Side-chain swaps in a minibinder against bacterial ferritin

The target is bacterial ferritin: MSARVYEAINDQVNNELSASHSYLAMSGVCEELNFPGAAHWFRVQSEEERAHALRLFDFVHARNHVVSLRKIQNETTRATALVEVFRASLAQEEQVSQQIDALYDLAMQEKDFAAVVEMQWFVTEQVEEEKSARDIIAKLEMAGNDARALLEIDRELGARAGMPGGAGPRGGPPAAR

The starting minibinder is: KMSADELEHELRQAFAAYLRISRDLRRRSRRGDDDEDDRRDRRRLRRIARYMERLLAELLEAA

Backbone model:
């Protein structure tokens, strides 16, 4: 693995951890806005981003390199409506997608096909990550300020299955489905 | 059956199309224009990503 590919993958490990931390903060904003279903949705998303980081962490180790972890920097999300939190989420996913695309291109330029195979999973995953955020935003935009519609969407978001073995301090195993 | 060089070239072409569609979709999304064309382009991105995955699998088998 070349130094350029290593440094880019190491950057991506840290980027995924920053995204995980940011999703946890967005969960807190949803709690403040009284949307516990959305808060759960972002809690699960935070755990998924952590799993993405650990997948890359393990890849770096398998390539006989050592991950260098850095400080996590977060911007404070300030929102007065649920749709604003999901718009911030989409902006974050678009930035992550651009980082993954650049890393995929670099790995191809370096002909590091082990790295290309690893990054292919992330390219495919990001298509679904952006779609999910856009679909939720579209629903929230249709609901507008209708409190009943917003509560129904919140219940749907709260039905998201948790990560296997990702039970928090209060959680047991996720519900079936 | 494509050679390793032909597979790599095809993979680069598929990725270039993927990047172009992604950029256009993100540009429209920032304007708040999310219509049926945007949903169609999201389906195209999924198909291209799966095509890239198949090309990569073939490339590794040709090595």

Every structure and outcome described here comes from computational prediction, and none from a measurement of binding.

Round 1. The swap L11T, in the binder's first helix, is computed to be unfavorable relative to the starting design, which serves as the reference. Leu11 rests against the target's Met108, and threonine keeps that contact. Elsewhere, binder Phe15 loses touch with Met108, while binder Leu56 picks up target Tyr104. A small polar side chain is probably a poorer neighbor for methionine than leucine is. The swap is dropped.

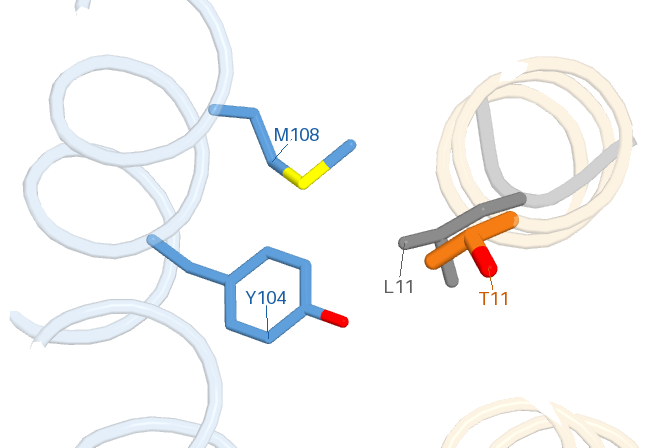
L11T with the target's Tyr104 and Met108, showing the old side chain in gray, the new one in orange and target residues in blue. Dashes in these pictures mark polar contacts in a single prediction; a bond that most other predictions lack is treated as absent in the text.

Round 2. With E8D, also in the first helix, the modelled interaction gets much weaker. Glu8 forms a salt bridge with target Lys111, whereas aspartate only grazes target Phe113. Binder residues Arg42, Leu56 and Leu60 also lose their packing against target Arg134, Gln120 and Val117, respectively. Since the charge is unchanged, the likely problem is reach: aspartate is one methylene shorter. Glu8 stays.

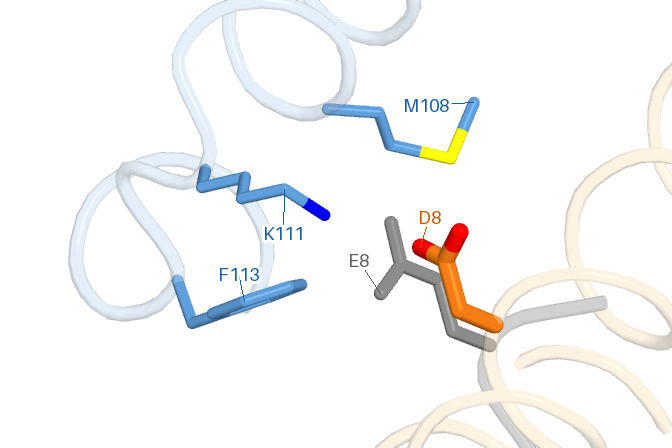
E8D beside the target's Met108, Lys111 and Phe113.

Round 3. A49T, in the binder's second helix, is computed to be favorable. Ala49 makes a backbone hydrogen bond to target Gln120, while the larger threonine sits against target Thr124 instead. Binder Tyr18 changes partners too, giving up target Val127 and a hydrogen bond to the backbone of Val123 to touch and hydrogen-bond with Asp101. The gain may come from the new packing, this rearrangement or both. The design with Thr49 becomes the reference.

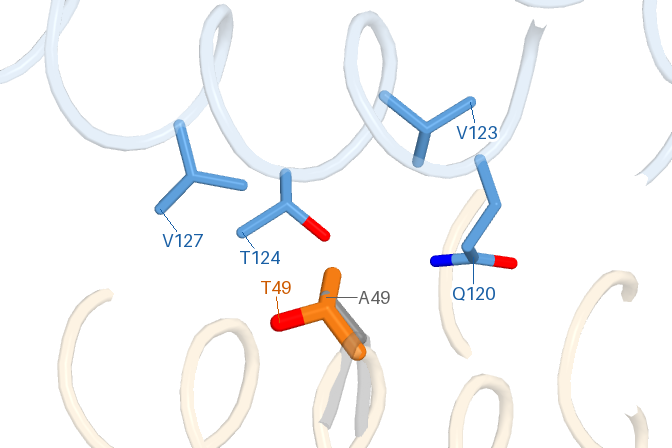
A49T among the target's Gln120, Val123, Thr124 and Val127.

Round 4. The modelled interaction gets stronger with R42E, a charge reversal in the second helix. Arg42 lies against target Lys131 and close to target Arg134, crowding positive charges together. Glutamate forms salt bridges with both, although it sits near the target's negative Asp135, and binder Ser29 loses its hydrogen bond to Arg134. Either relief of repulsion or the new attraction could explain the gain. Glu42 joins Thr49 in the reference.

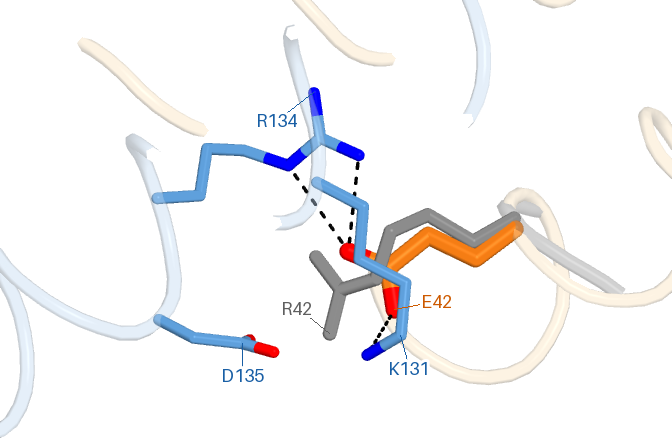
R42E with the target's Lys131, Arg134 and Asp135.

Round 5. R39H, in the second helix, leaves the modelled interaction about the same. Neither arginine nor histidine makes a lasting contact with ferritin from this position, so there seems to be little to gain or lose, even just one helical turn from binder Glu42. The reference keeps Arg39.

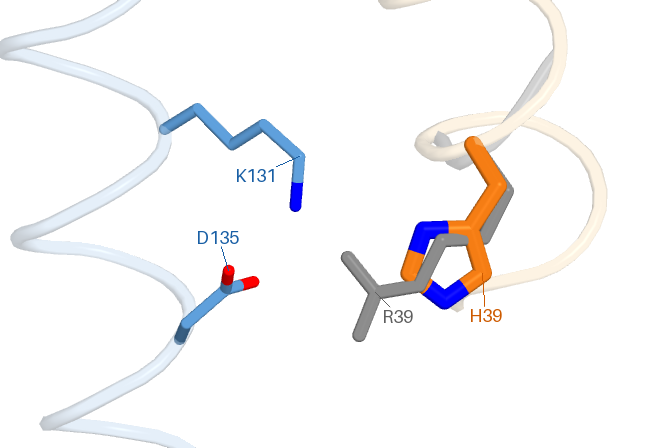
R39H shown with the target's Lys131 and Asp135.

Round 6. Shortening the binder's acid at position 42, E42D, is computed to be neutral. Glutamate pairs with both Lys131 and Arg134 of the target. Aspartate keeps the salt bridge to Arg134 and still touches Lys131, but no longer bridges to it. That bridge therefore looks dispensable, and a shortening that is costly at binder position 8 is tolerated here. Glu42 remains.

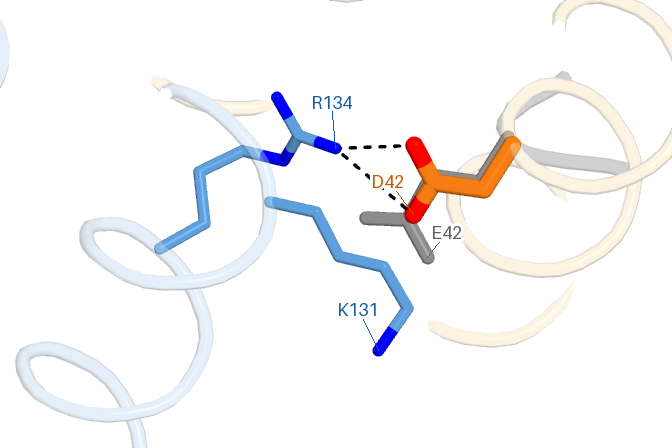
E42D next to the target's Lys131 and Arg134.

Round 7. Back in the first helix, L11V makes no appreciable difference to the prediction. Valine keeps leucine's contact with target Met108 and adds target Tyr104, while binder Phe15 loses Met108, just as in round 1. That loss alone is thus unlikely to explain the threonine result. Valine and threonine are similar in shape, which points to the polar hydroxyl as the liability, although the two swaps are made on different references. Leu11 is retained.

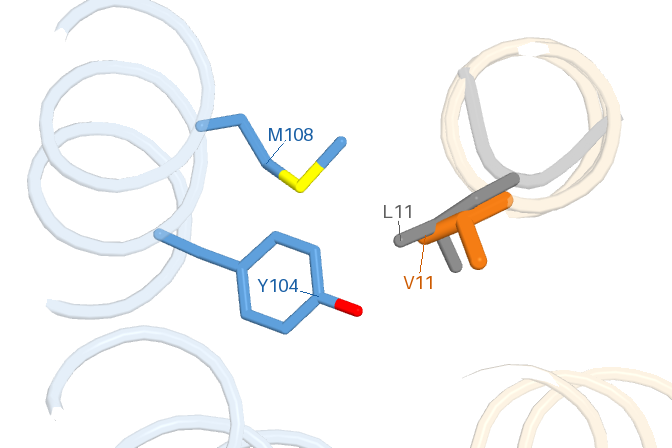
L11V with the target's Tyr104 and Met108.

Round 8. E42A, which trims the second-helix acid to a methyl group, is computed to be neutral. The salt bridges disappear, and alanine only brushes the target's Val127, Lys131 and Arg134. This helps interpret round 4: if glutamate, aspartate and alanine all fare alike, the benefit probably comes mostly from taking arginine out of a positive patch. The reference still carries Glu42.

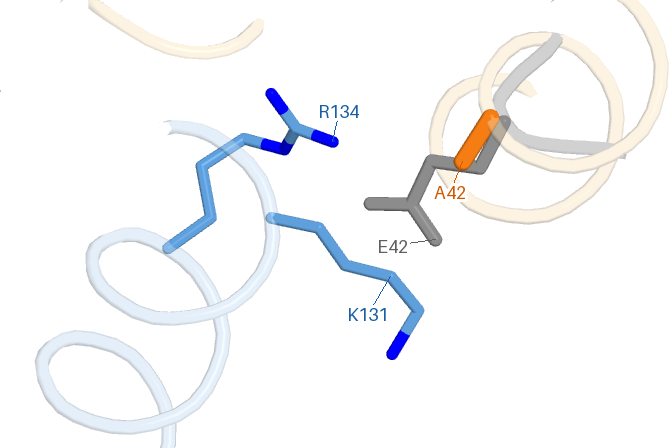
E42A beside the target's Lys131 and Arg134.

Round 9. The modelled interaction holds steady with R26N, late in the first helix. Arg26 leans on target Glu94 and forms a salt bridge with target Glu130. Asparagine preserves the first contact and replaces the bridge with a hydrogen bond. A positive charge appears unnecessary here, despite the acidic neighbors. The swap is not carried forward.

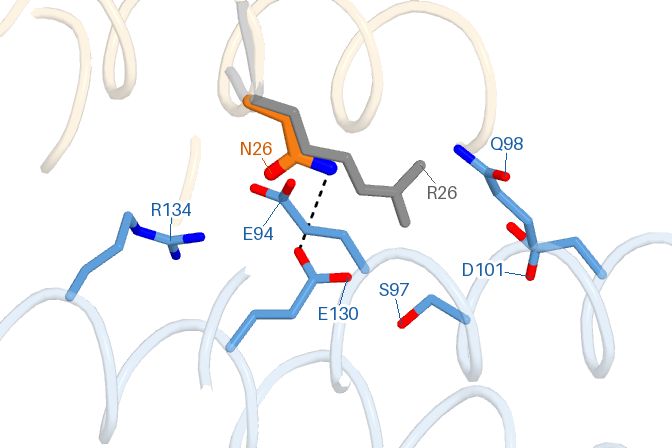
R26N among the target's Glu94, Ser97, Gln98, Asp101, Glu130 and Arg134.

Round 10. F15W enlarges an aromatic ring in the middle of the first helix, and predicted binding is essentially unchanged. Phe15 lies across the target's Asp101, Tyr104, Asp105 and Met108. Tryptophan stays on Asp101 and Tyr104, trades Met108 for Val123, and hydrogen-bonds to Asp105, as its indole NH allows. The gains and losses plausibly cancel, and Phe15 stays.

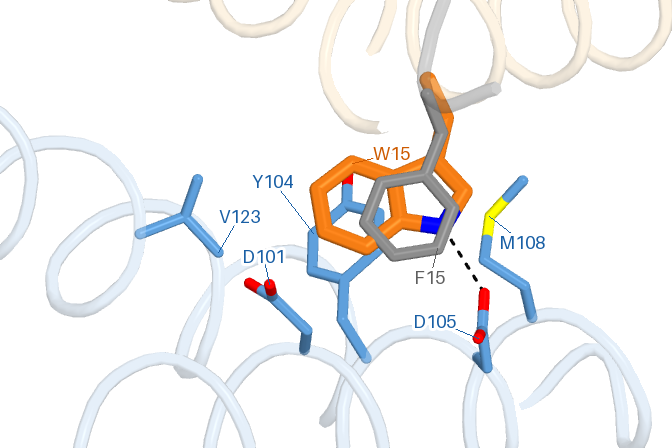
F15W with the target's Asp101, Tyr104, Asp105, Met108 and Val123.

Round 11. In the second helix, R46H is computed to be neither favorable nor unfavorable. Arg46 has mixed surroundings, forming a salt bridge with target Glu128 while pressing against the like-charged target Lys131. Histidine retains only a faint contact with Glu128. Giving up an attraction and a repulsion together may leave the balance where it is. The reference keeps Arg46.

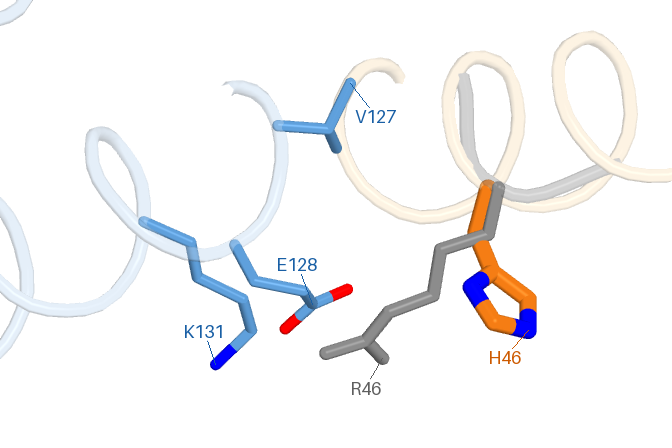
R46H near the target's Val127, Glu128 and Lys131.

Round 12. R26A removes most of a first-helix side chain, with little effect on the modelled interaction. The salt bridge to target Glu130 is gone, and alanine scarcely reaches target Glu94. Because a methyl group cannot supply the hydrogen bond seen with asparagine either, this position seems to contribute little overall. Arg26 remains.

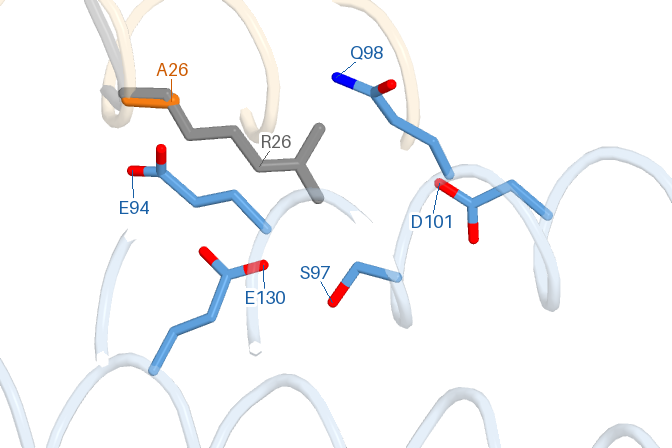
R26A with the target's Glu94, Ser97, Gln98, Asp101 and Glu130.

Round 13. Y18R, in the first helix, is computed to be neutral. Tyr18 hydrogen-bonds to target Asp101 and lies against both that residue and target Val123. Arginine makes a salt bridge with Asp101 and maintains the Val123 contact. With a long hydrocarbon stem and a hydrogen-bond-donating tip, it apparently covers both of tyrosine's roles. Tyr18 is kept.

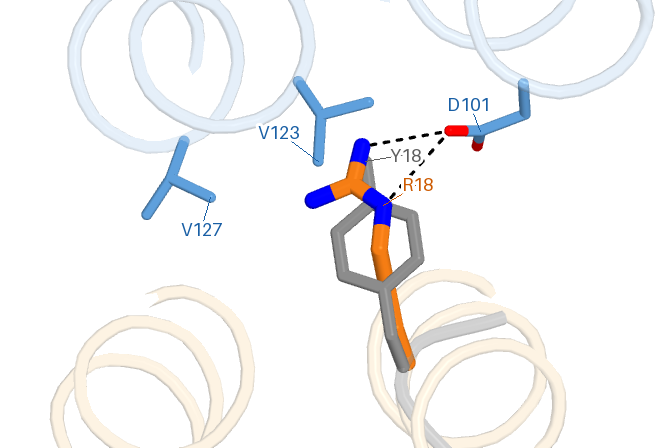
Y18R beside the target's Asp101, Val123 and Val127.

Round 14. Y18E puts an acid at the same position and is computed to be strongly unfavorable. Glutamate abandons the target's Asp101 and Val123 to hydrogen-bond with its Tyr104 and Gln120, and the binder shifts on the surface. Some new contacts form, but binder Arg12, Phe15 and Leu25 lose their packing against target Met108, Asp101 and Arg134, respectively. Given that tyrosine and arginine both pair with Asp101, repulsion from that acid is a reasonable explanation. The swap is discarded.

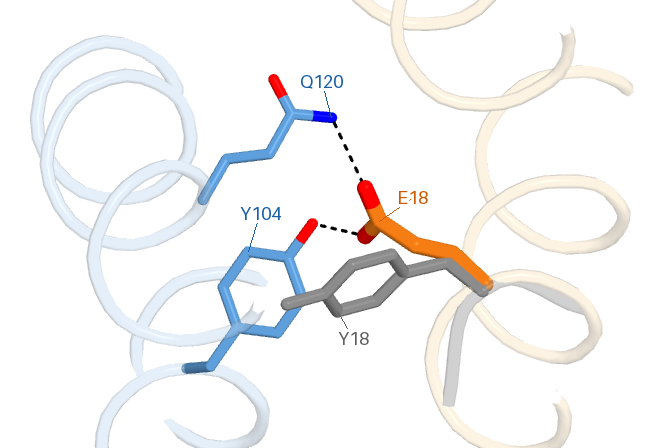
Y18E with the target's Tyr104 and Gln120, the old binder laid onto the new pose.

Round 15. With E53D, in the second helix, the modelled interaction is about as strong as before. Glu53 rests on target Gln120 and hydrogen-bonds to target Thr124. The shorter aspartate keeps only the Gln120 contact, suggesting that the hydrogen bond adds little, perhaps because water can take its place. Glu53 stays.

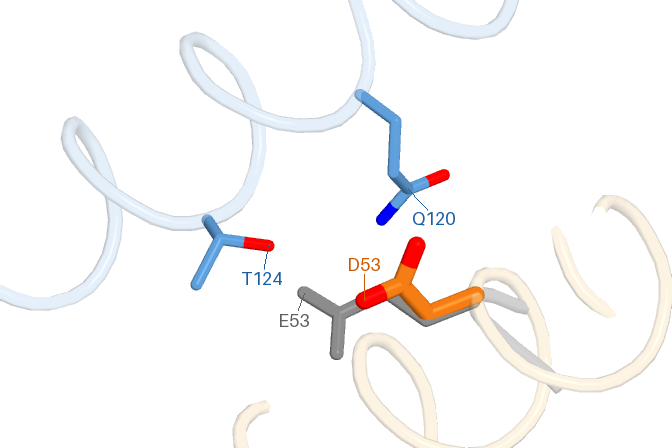
E53D next to the target's Gln120 and Thr124.

Round 16. L19H, in the first helix, comes out level with the reference in the prediction. Leu19 sits against target Asp101, which histidine hardly contacts. A hydrocarbon side chain beside a charged acid is not an especially complementary pairing, so loosening it probably costs little. Leu19 is retained.

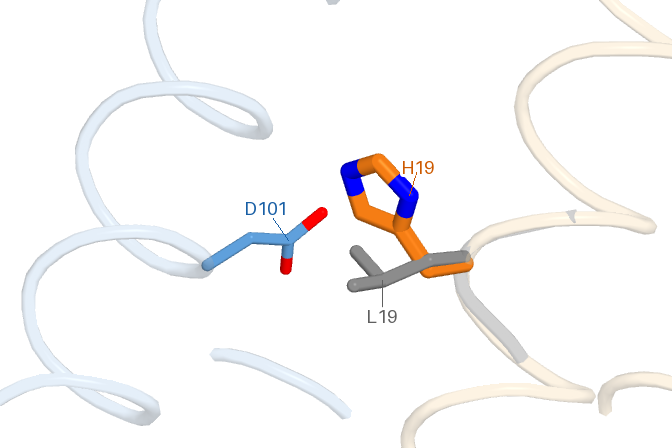
L19H with the target's Asp101.

The best design overall carries A49T and R42E, and is predicted, with a confidently modelled interface, to bind better than the start: KMSADELEHELRQAFAAYLRISRDLRRRSRRGDDDEDDRRDERRLRRITRYMERLLAELLEAA

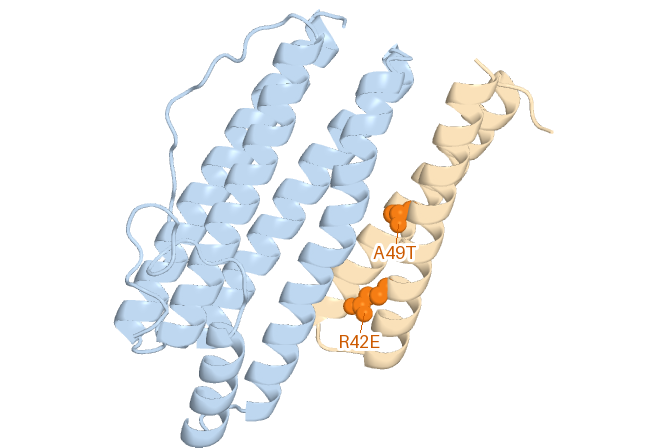
The whole final complex, with ferritin in pale blue, the binder in pale orange and the side chains changed by A49T and R42E as orange spheres.

On the binder's first helix, the predictions favor particular chemistry at positions 8, 11 and 18. Position 8 does best with an acid long enough to reach target Lys111, so glutamate is much preferred to aspartate. Position 11 suits a nonpolar side chain, leucine or valine, against target Met108. Position 18 calls for a residue that can pair with target Asp101 while touching Val123, as tyrosine and arginine do. Between them, position 15 accepts either phenylalanine or tryptophan over target Tyr104.

On the second helix, the predictions favor threonine over alanine at position 49, though its contact with target Thr124 does not persist in the final model and the reason remains uncertain. Position 42, facing target Lys131 and Arg134, can be acidic or simply alanine. Binder Leu45, Met52, Leu56, Leu59 and Leu60 cover a largely nonpolar target surface formed by Tyr104, Phe113, Val116, Val117, Gln120 and Val127, but no swap tests their importance. Binder positions 19, 26, 39, 46 and 53 tolerate the replacements tried, even where a salt bridge or hydrogen bond is lost. What the predictions advise against in the binder is a shortened acid at 8, a small polar residue at 11, a negative charge at 18 and an arginine at 42.